# Substitutions in a nanobody against a Rokubacteria protein

The target is a carboxymuconolactone decarboxylase-like domain-containing protein from unclassified Candidatus Rokubacteria: MSDDRYQVGLGIKRRLFGEGKEHPVPAGHLAEELLRYTDEWVFGHVYTRPGLDLKTRSMLTVAALTVLGKDDYLRRHIQGALHVGVTPEELKEILMQMAFYGGIPCALKGLRIAHEEITAREQARG

The starting nanobody (VHH) is: EVQLVESGGGVVQPGGSLRLSCVASRIEFDDYGMAWYRQTPGNQRDWLATILSDGGAYYADSVKGRFTVSRDNAKNTVYLQMNSLRPEDTALYYCRDYYGDYWGQGTLVTVSS

Folding the sequences together gives this model.
Amino acid sequence: MSDDRYQVGLGIKRRLFGEGKEHPVPAGHLAEELLRYTDEWVFGHVYTRPGLDLKTRSMLTVAALTVLGKDDYLRRHIQGALHVGVTPEELKEILMQMAFYGGIPCALKGLRIAHEEITAREQARG
Amino acid sequence: EVQLVESGGGVVQPGGSLRLSCVASRIEFDDYGMAWYRQTPGNQRDWLATILSDGGAYYADSVKGRFTVSRDNAKNTVYLQMNSLRPEDTALYYCRDYYGDYWGQGTLVTVSS
Repeated sequence: MSDDRYQVGLGIKRRLFGEGKEHPVPAGHLAEELLRYTDEWVFGHVYTRPGLDLKTRSMLTVAALTVLGKDDYLRRHIQGALHVGVTPEELKEILMQMAFYGGIPCALKGLRIAHEEITAREQARG
Repeated sequence: EVQLVESGGGVVQPGGSLRLSCVASRIEFDDYGMAWYRQTPGNQRDWLATILSDGGAYYADSVKGRFTVSRDNAKNTVYLQMNSLRPEDTALYYCRDYYGDYWGQGTLVTVSS
């Protein structure tokens, strides 16, 4: 049943983003069905495949969102990357590399977003 | 080809415990998630719990806190520990691989006073 896929997907989001940060699908939202498909298929299926661990998958997602210029999603996934153990230096290396595939302005924007999230995380931990 | 064999079912009083086992063969077990389902007569199979290849465990709300899924990759076995059993837990219990359509034949659990 797709319900197990959805519930597993929410569990993966809790591991990736943290407890209480899985943002379950809001009932009645215009995008409800598409958001549910994302939870079932991206997180409940693709992210559960054993060929890459969660940290590696998170790094790939950050790279893709940097090049695509999807800032809100990028910020969310940088938060997740830090949560699953991607280091600030690893984030810098990813974003430096993406300058040559998405252009320097996209990488500079990504570096600004990453710096903001690293700083916020250091303050919250400290 | 792929064979899943459940065992450990039986009759137990309300409040009791049972541990179910599912042994998998002819499968790269370390790479597979495994899931438990149950079925009562006339109803669809209900998902209970899933354990992924990395040991991550996920539960339906109806059994969370009472049931625990675990795996022993050296024995190609997944377990379902069922505690605080209720009459409504009476069902045929199946294991399944998470990604495919392979099902065991099931093991019967009866909870009655």

The site combines a target helix bearing D4, R5, Q7, V8, G11, I12, R14 and R15 with a second patch, where helical G44 and T48 lead into loop residues R49 and P50. Every structure and binding outcome here is computed, not measured.

Nanobody numbering is sequential, and substitutions always refer to the nanobody. Each round modifies the template, the best design so far.

## Round 1: T50→E/S53→R/Y99→E

In CDR2, T50 rests on target V8 and S53 grazes target P50. Y99 in CDR3 lies against target H45 and T48, hydrogen-bonding to the latter. The result is a large predicted loss, with no reliable pose. Placing charges against uncharged surface may be responsible.

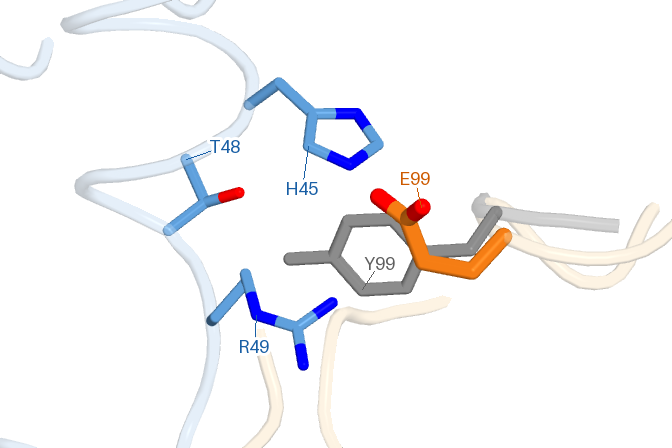
Y99→E overlaid on the template pose near target H45, T48 and R49, with old side chains gray, new ones orange and target residues blue. Dashes in these pictures mark polar contacts in a single prediction; some don't hold up in repeat predictions, and the text doesn't count them.

## Round 2: S53→V/D54→W/Y99→D

S53 and Y99 change again, along with CDR2's D54, which forms a salt bridge with target R15. Predicted affinity decreases sharply, and the complex cannot be modelled confidently. Tryptophan cannot replace the ion pair, and aspartate probably covers little of the tyrosine's footprint.

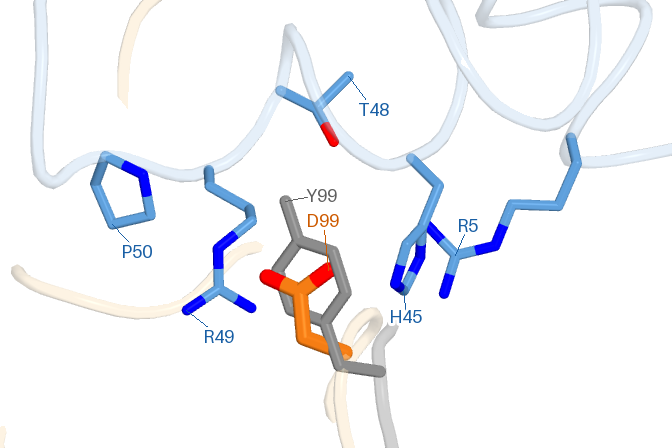
Y99→D beside target H45, T48 and R49.

## Round 3: D31→T/S53→V/Y98→F/Y99→F

D31 in CDR1, like S53, brushes target P50. CDR3's Y98 lies on target R5 and V8 and hydrogen-bonds to R5 and the G44 backbone, while Y99 bonds to target T48. The set is computed to be highly unfavorable, leaving no trustworthy pose. Removing both tyrosine hydroxyls may cost too much polar anchoring.

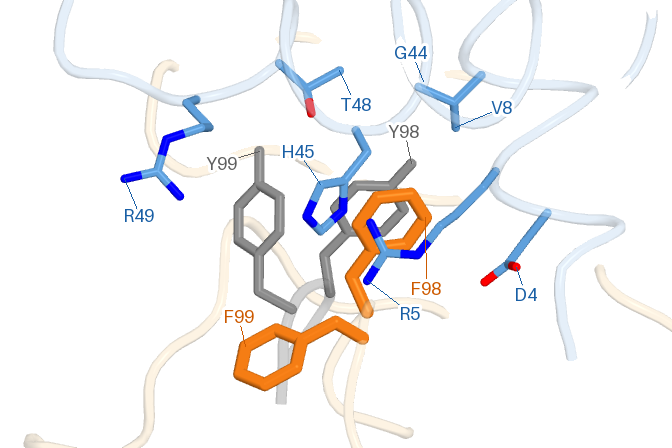
Y98→F/Y99→F near target R5, V8, G44 and T48.

## Round 4: D31→R/Y58→F/Y98→W/Y99→H

The same two CDR3 tyrosines are replaced, together with peripheral D31 and CDR2's Y58, which covers target V8 and G11 and hydrogen-bonds to target R15. Predicted affinity increases, and this becomes the template.

R31 packs against target P50. F58 gives up the hydrogen bond but extends its packing to target I12 and R15. W98 covers target D4, R5 and V8, bonds to R5 through its own backbone, and also bonds to target T48 and the G44 backbone. H99 bonds to target T48 and the H45 backbone, and framework W47 gains target V8. Broader packing with polar anchoring retained probably explains the gain, though no substitution is isolated.

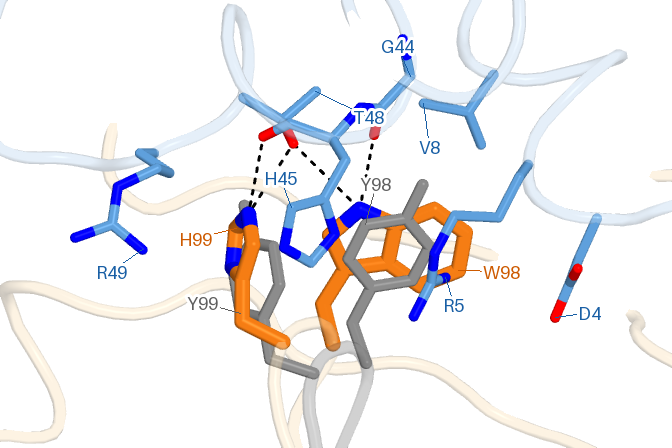
Y98→W/Y99→H among target D4, R5, V8, G44, H45 and T48.

## Round 5: R31→K/T50→I/L52→F/F58→L

R31 sits on target P50, T50 on target V8, CDR2's L52 on target T48, and F58 across the helix. The combination is predicted to impair binding. F52 reaches target I12 and R15, but L58 loses both, and K31 and I50 make only marginal contact. Added bulk at 52 apparently cannot offset the thinner packing elsewhere.

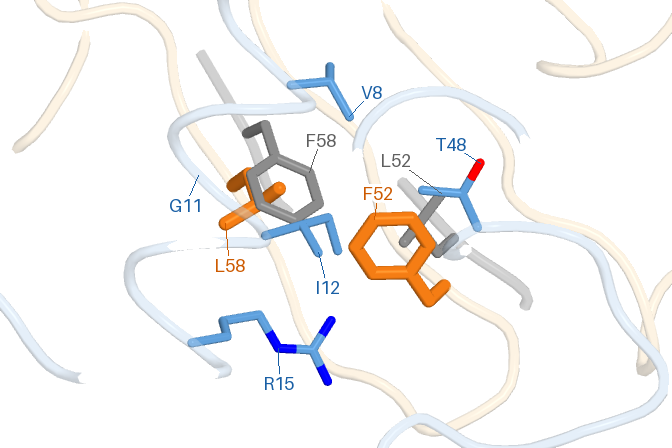
F58→L/L52→F against target V8, G11, I12, R15 and T48.

## Round 6: Y32→K/G33→A/W98→F/H99→N

Y32 and G33 in CDR1 make no lasting contact, whereas W98 and H99 both bond to target T48. Predicted affinity is essentially unchanged, and the template stays. F98 keeps the packing and backbone bond but loses the bonds to target G44 and T48. N99 bonds to target R5 and T48, perhaps compensating.

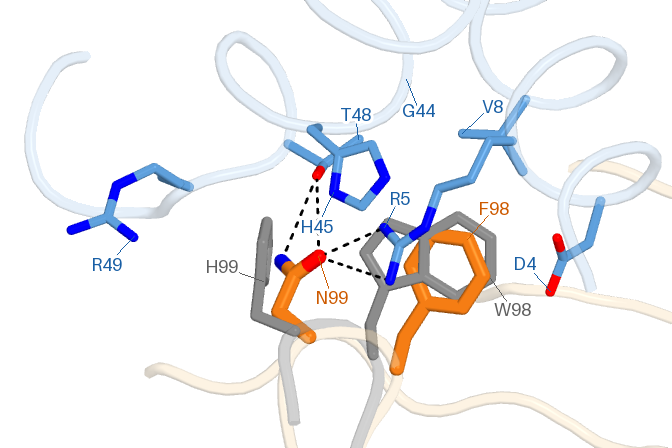
W98→F/H99→N near target R5, G44 and T48.

## Round 7: D30→S/Y32→K/G100→D

None of these residues, two in CDR1 and one in CDR3, touches the target consistently. The outcome is a predicted gain, and all three substitutions enter the template.

The new residues make no steady contact either. H99 shifts from target H45 toward P50 and the T48 backbone, and W98 loses its bond to target G44. Altered loop conformation could be involved, but the contacts do not explain the gain.

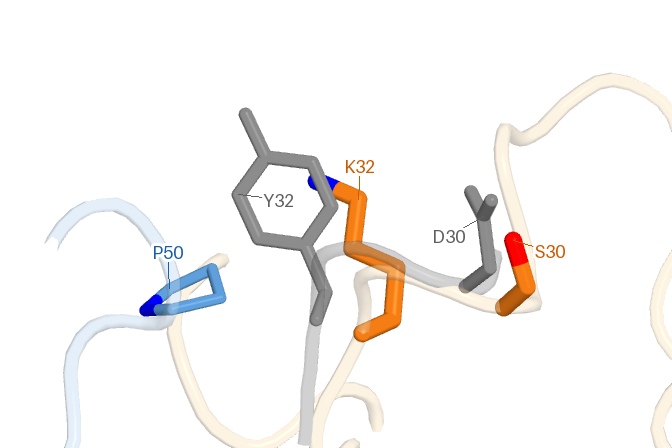
Y32→K/D30→S with target P50.

## Round 8: R31→K/D54→S/G56→A/W98→E

R31 now only skims target P50 and G51. D54 pairs with target R15, which CDR2's G56 grazes, and W98 spans target D4, R5 and V8. Predicted affinity falls steeply, with no dependable pose. Losing the salt bridge and the aromatic platform together is a plausible cause.

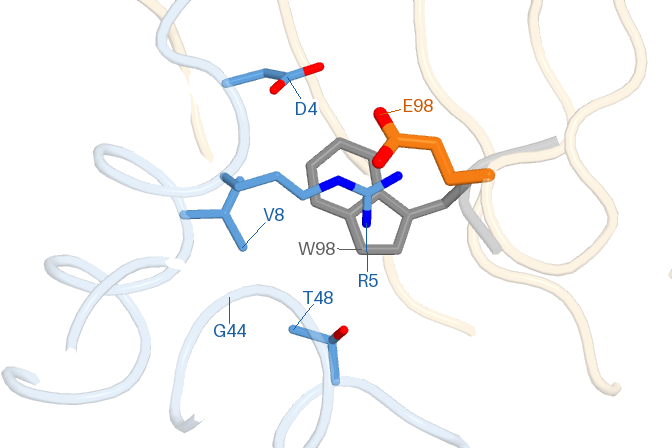
W98→E overlaid on the template pose at target D4, R5 and V8.

## Round 9: R31→N/T50→S/F58→W/W98→E

R31 and T50 touch the target lightly, while F58 and W98 flank target V8. These changes are predicted to impair binding severely, and no convincing complex emerges. D54 is intact this time, which adds suspicion to E98: it would put a carboxylate near target D4 and nonpolar V8.

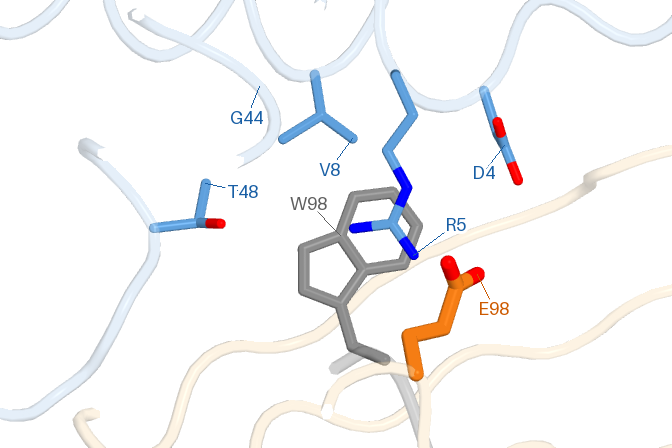
W98→E superimposed on the template pose near target D4, V8 and T48.

## Round 10: D54→G/G56→D/F58→L/H99→R

D54, G56 and F58 surround target R15, and H99 lies along target T48, R49 and P50. A large predicted loss follows, without a credible pose. An acid at 56 may not stand in for D54, and R99 would bring positive charge near target R49.

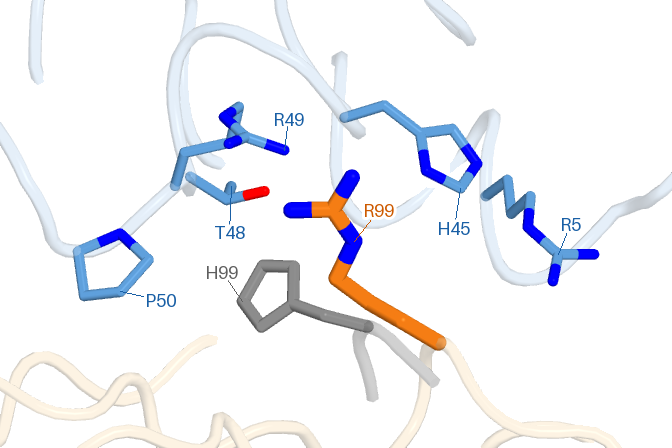
H99→R beside target T48, R49 and P50.

## Round 11: R31→L/T50→M/F58→W/H99→Y

R31 and T50 brush target P50 and V8 respectively, F58 covers the helix, and H99 bonds to the target T48 backbone. The set is computed to be strongly unfavorable.

W58 and Y99 keep their predecessors' contacts, and L31 and M50 pack more closely. However, W47 loses target V8, and W98 trades its bond to target T48 for one to G44. Crowding around V8 is possible, but these small shifts hardly explain so large a loss.

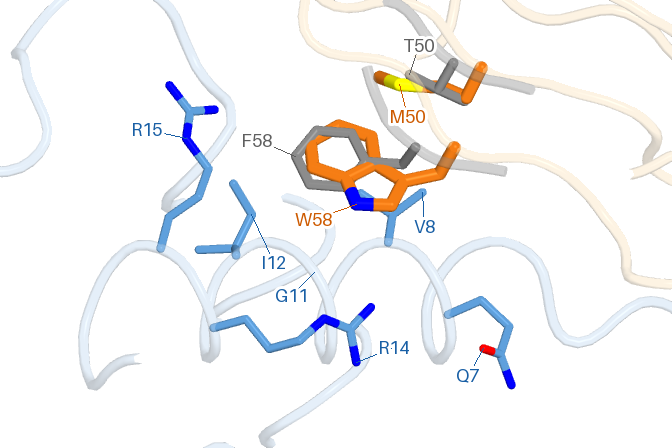
F58→W/T50→M around target V8, G11, I12 and R15.

## Round 12: R31→T/L52→F/S53→F/F58→E

R31 and S53 skim target P50, L52 rests on target T48, and F58 reaches target I12 and R15. Predicted affinity decreases greatly. E58 forms a salt bridge with target R14 but abandons I12 and R15. F52 adds target V8 and I12, T31 and F53 pack on target P50, and H99 slides back toward target H45. The new ion pair seems a poor exchange for the ring.

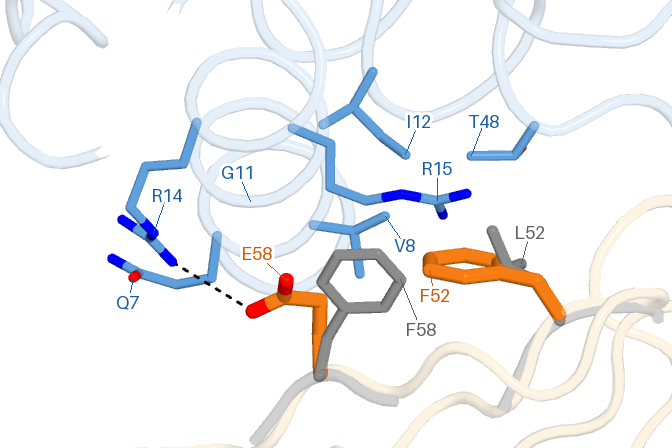
F58→E/L52→F near target V8, I12, R14 and R15.

## Round 13: S53→R/G56→L/F58→Y

S53 and G56 lightly contact target P50 and R15 respectively, and F58 packs from target V8 to R15. The result is a heavy predicted loss. R53 bonds to the target P50 backbone and L56 packs on target R15, but Y58 covers only target V8 and G11. H99 also loses target P50 and its T48 backbone bond. The larger residues may be displacing more useful contacts.

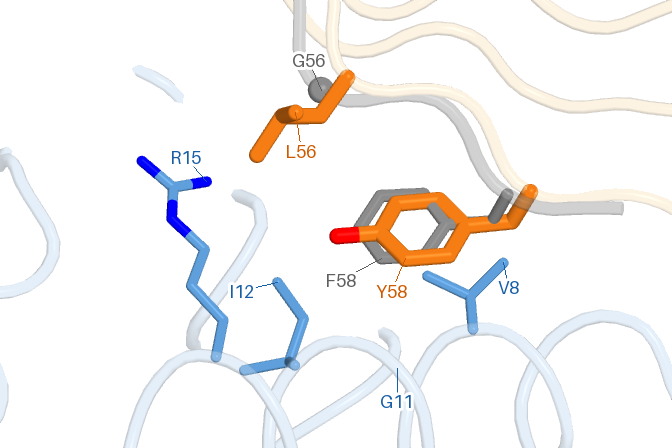
F58→Y/G56→L along target V8, G11, I12 and R15.

## Round 14: L52→T/D54→Q/R96→W/H99→Q

L52 and H99 contact target T48, D54 pairs with target R15, and CDR3's R96 sits near the like-charged target R5. This is computed to be very unfavorable, with no well-defined pose. Any relief of repulsion is presumably outweighed, perhaps by the lost salt bridge or the bulk of W96.

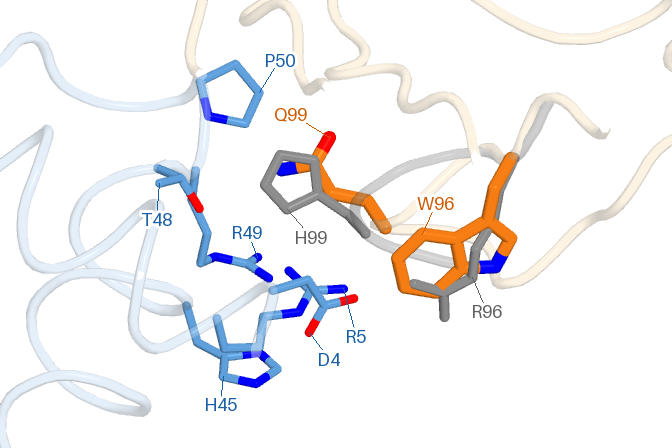
H99→Q/R96→W overlaid on the template pose near target D4, R5, T48 and P50.

## Round 15: S53→R/D54→P/F58→I/W98→F

S53 grazes target P50, D54 and F58 hold target R15, and W98 bonds to target T48. Predicted affinity drops substantially. R53 and P54 make only glancing contact, I58 misses target I12 and R15, and F98 loses the T48 bond. R96 does gain a salt bridge with target D4. Since F98 was tolerated in round 6, releasing target R15 is the likelier problem.

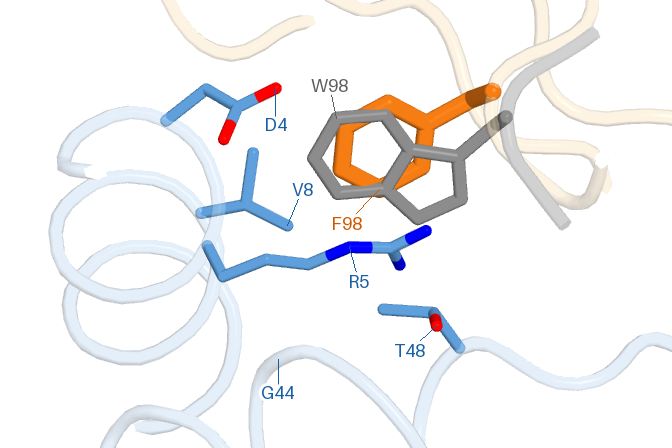
W98→F against target D4, R5, V8 and T48.

## Round 16: L52→N/D54→T/G56→E/R96→N

L52 packs on target T48, D54 and G56 face target R15, and R96 neighbors target R5. The substitutions are predicted to impair binding badly, and the pose is uncertain. As in round 10, moving the acid from 54 to 56 appears insufficient, and N52 also gives up a nonpolar side chain.

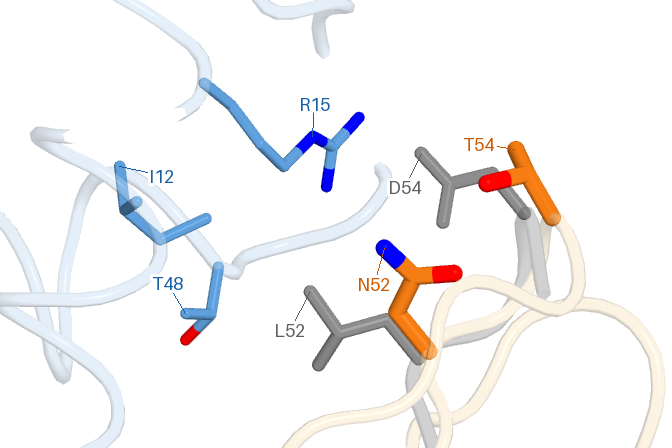
L52→N/D54→T overlaid on the template pose near target I12, R15 and T48.

## Round 17: E28→D/G56→A/H99→Q/D101→G

E28 in CDR1 and D101 in CDR3 have no steady contact, G56 grazes target R15, and H99 lies along target T48, R49 and P50. This combination is predicted to improve binding and becomes the template.

A56 packs on target R15, while Q99 keeps target P50 and the T48 backbone bond. D28 and G101 make no steady contact, but R96 no longer sits close to target R5. Extra packing and less repulsion may both contribute. A56 and Q99 each appeared earlier in predicted losses, where D54 was also replaced.

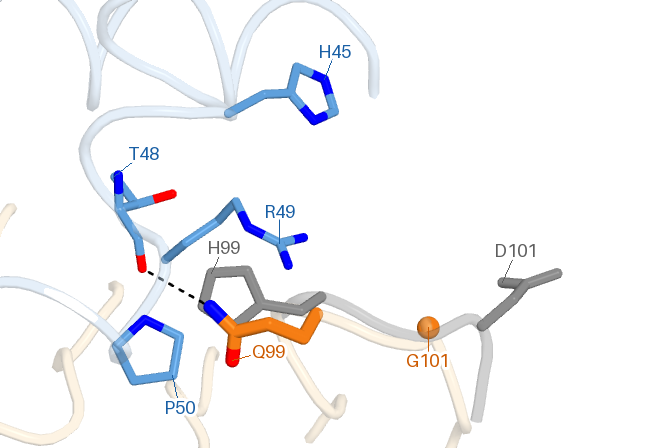
H99→Q/D101→G near target T48, R49 and P50.

## What the predictions favor

The best design combines rounds 4, 7 and 17, with a confidently modelled interface and a large predicted gain over the start: EVQLVESGGGVVQPGGSLRLSCVASRIDFSRKGMAWYRQTPGNQRDWLATILSDGAAFYADSVKGRFTVSRDNAKNTVYLQMNSLRPEDTALYYCRDWQDGYWGQGTLVTVSS

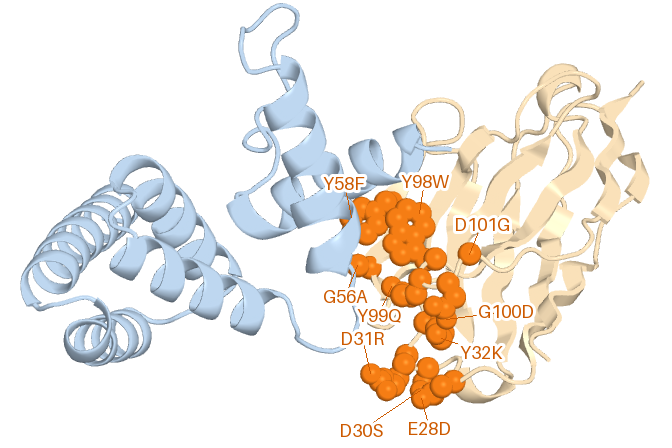
The whole final complex, with the target pale blue, the nanobody pale orange and side chains that differ from the start as orange spheres.

On the target helix, the predictions favor phenylalanine at nanobody position 58, spanning target V8, G11, I12 and R15. They also favor aspartate at 54 to pair with that arginine, with a small residue such as alanine at 56. Position 98 suits an aromatic over target D4, R5 and V8, with tryptophan also bonding to target T48. Position 99 suits a neutral hydrogen-bonding residue, such as glutamine or histidine, facing T48.

In support, nanobody T50 and W47 meet target V8, L52 meets target T48, and R31 meets target P50. Framework Y37 bonds to target D4, and framework W103 rests on target M1.

The changes to avoid are replacing D54 or F58, putting charge at 98 or 99, and adding bulk at 50, 52 or 53. Each occurred only in predicted losses, though always alongside other substitutions, so the blame on any one remains an inference.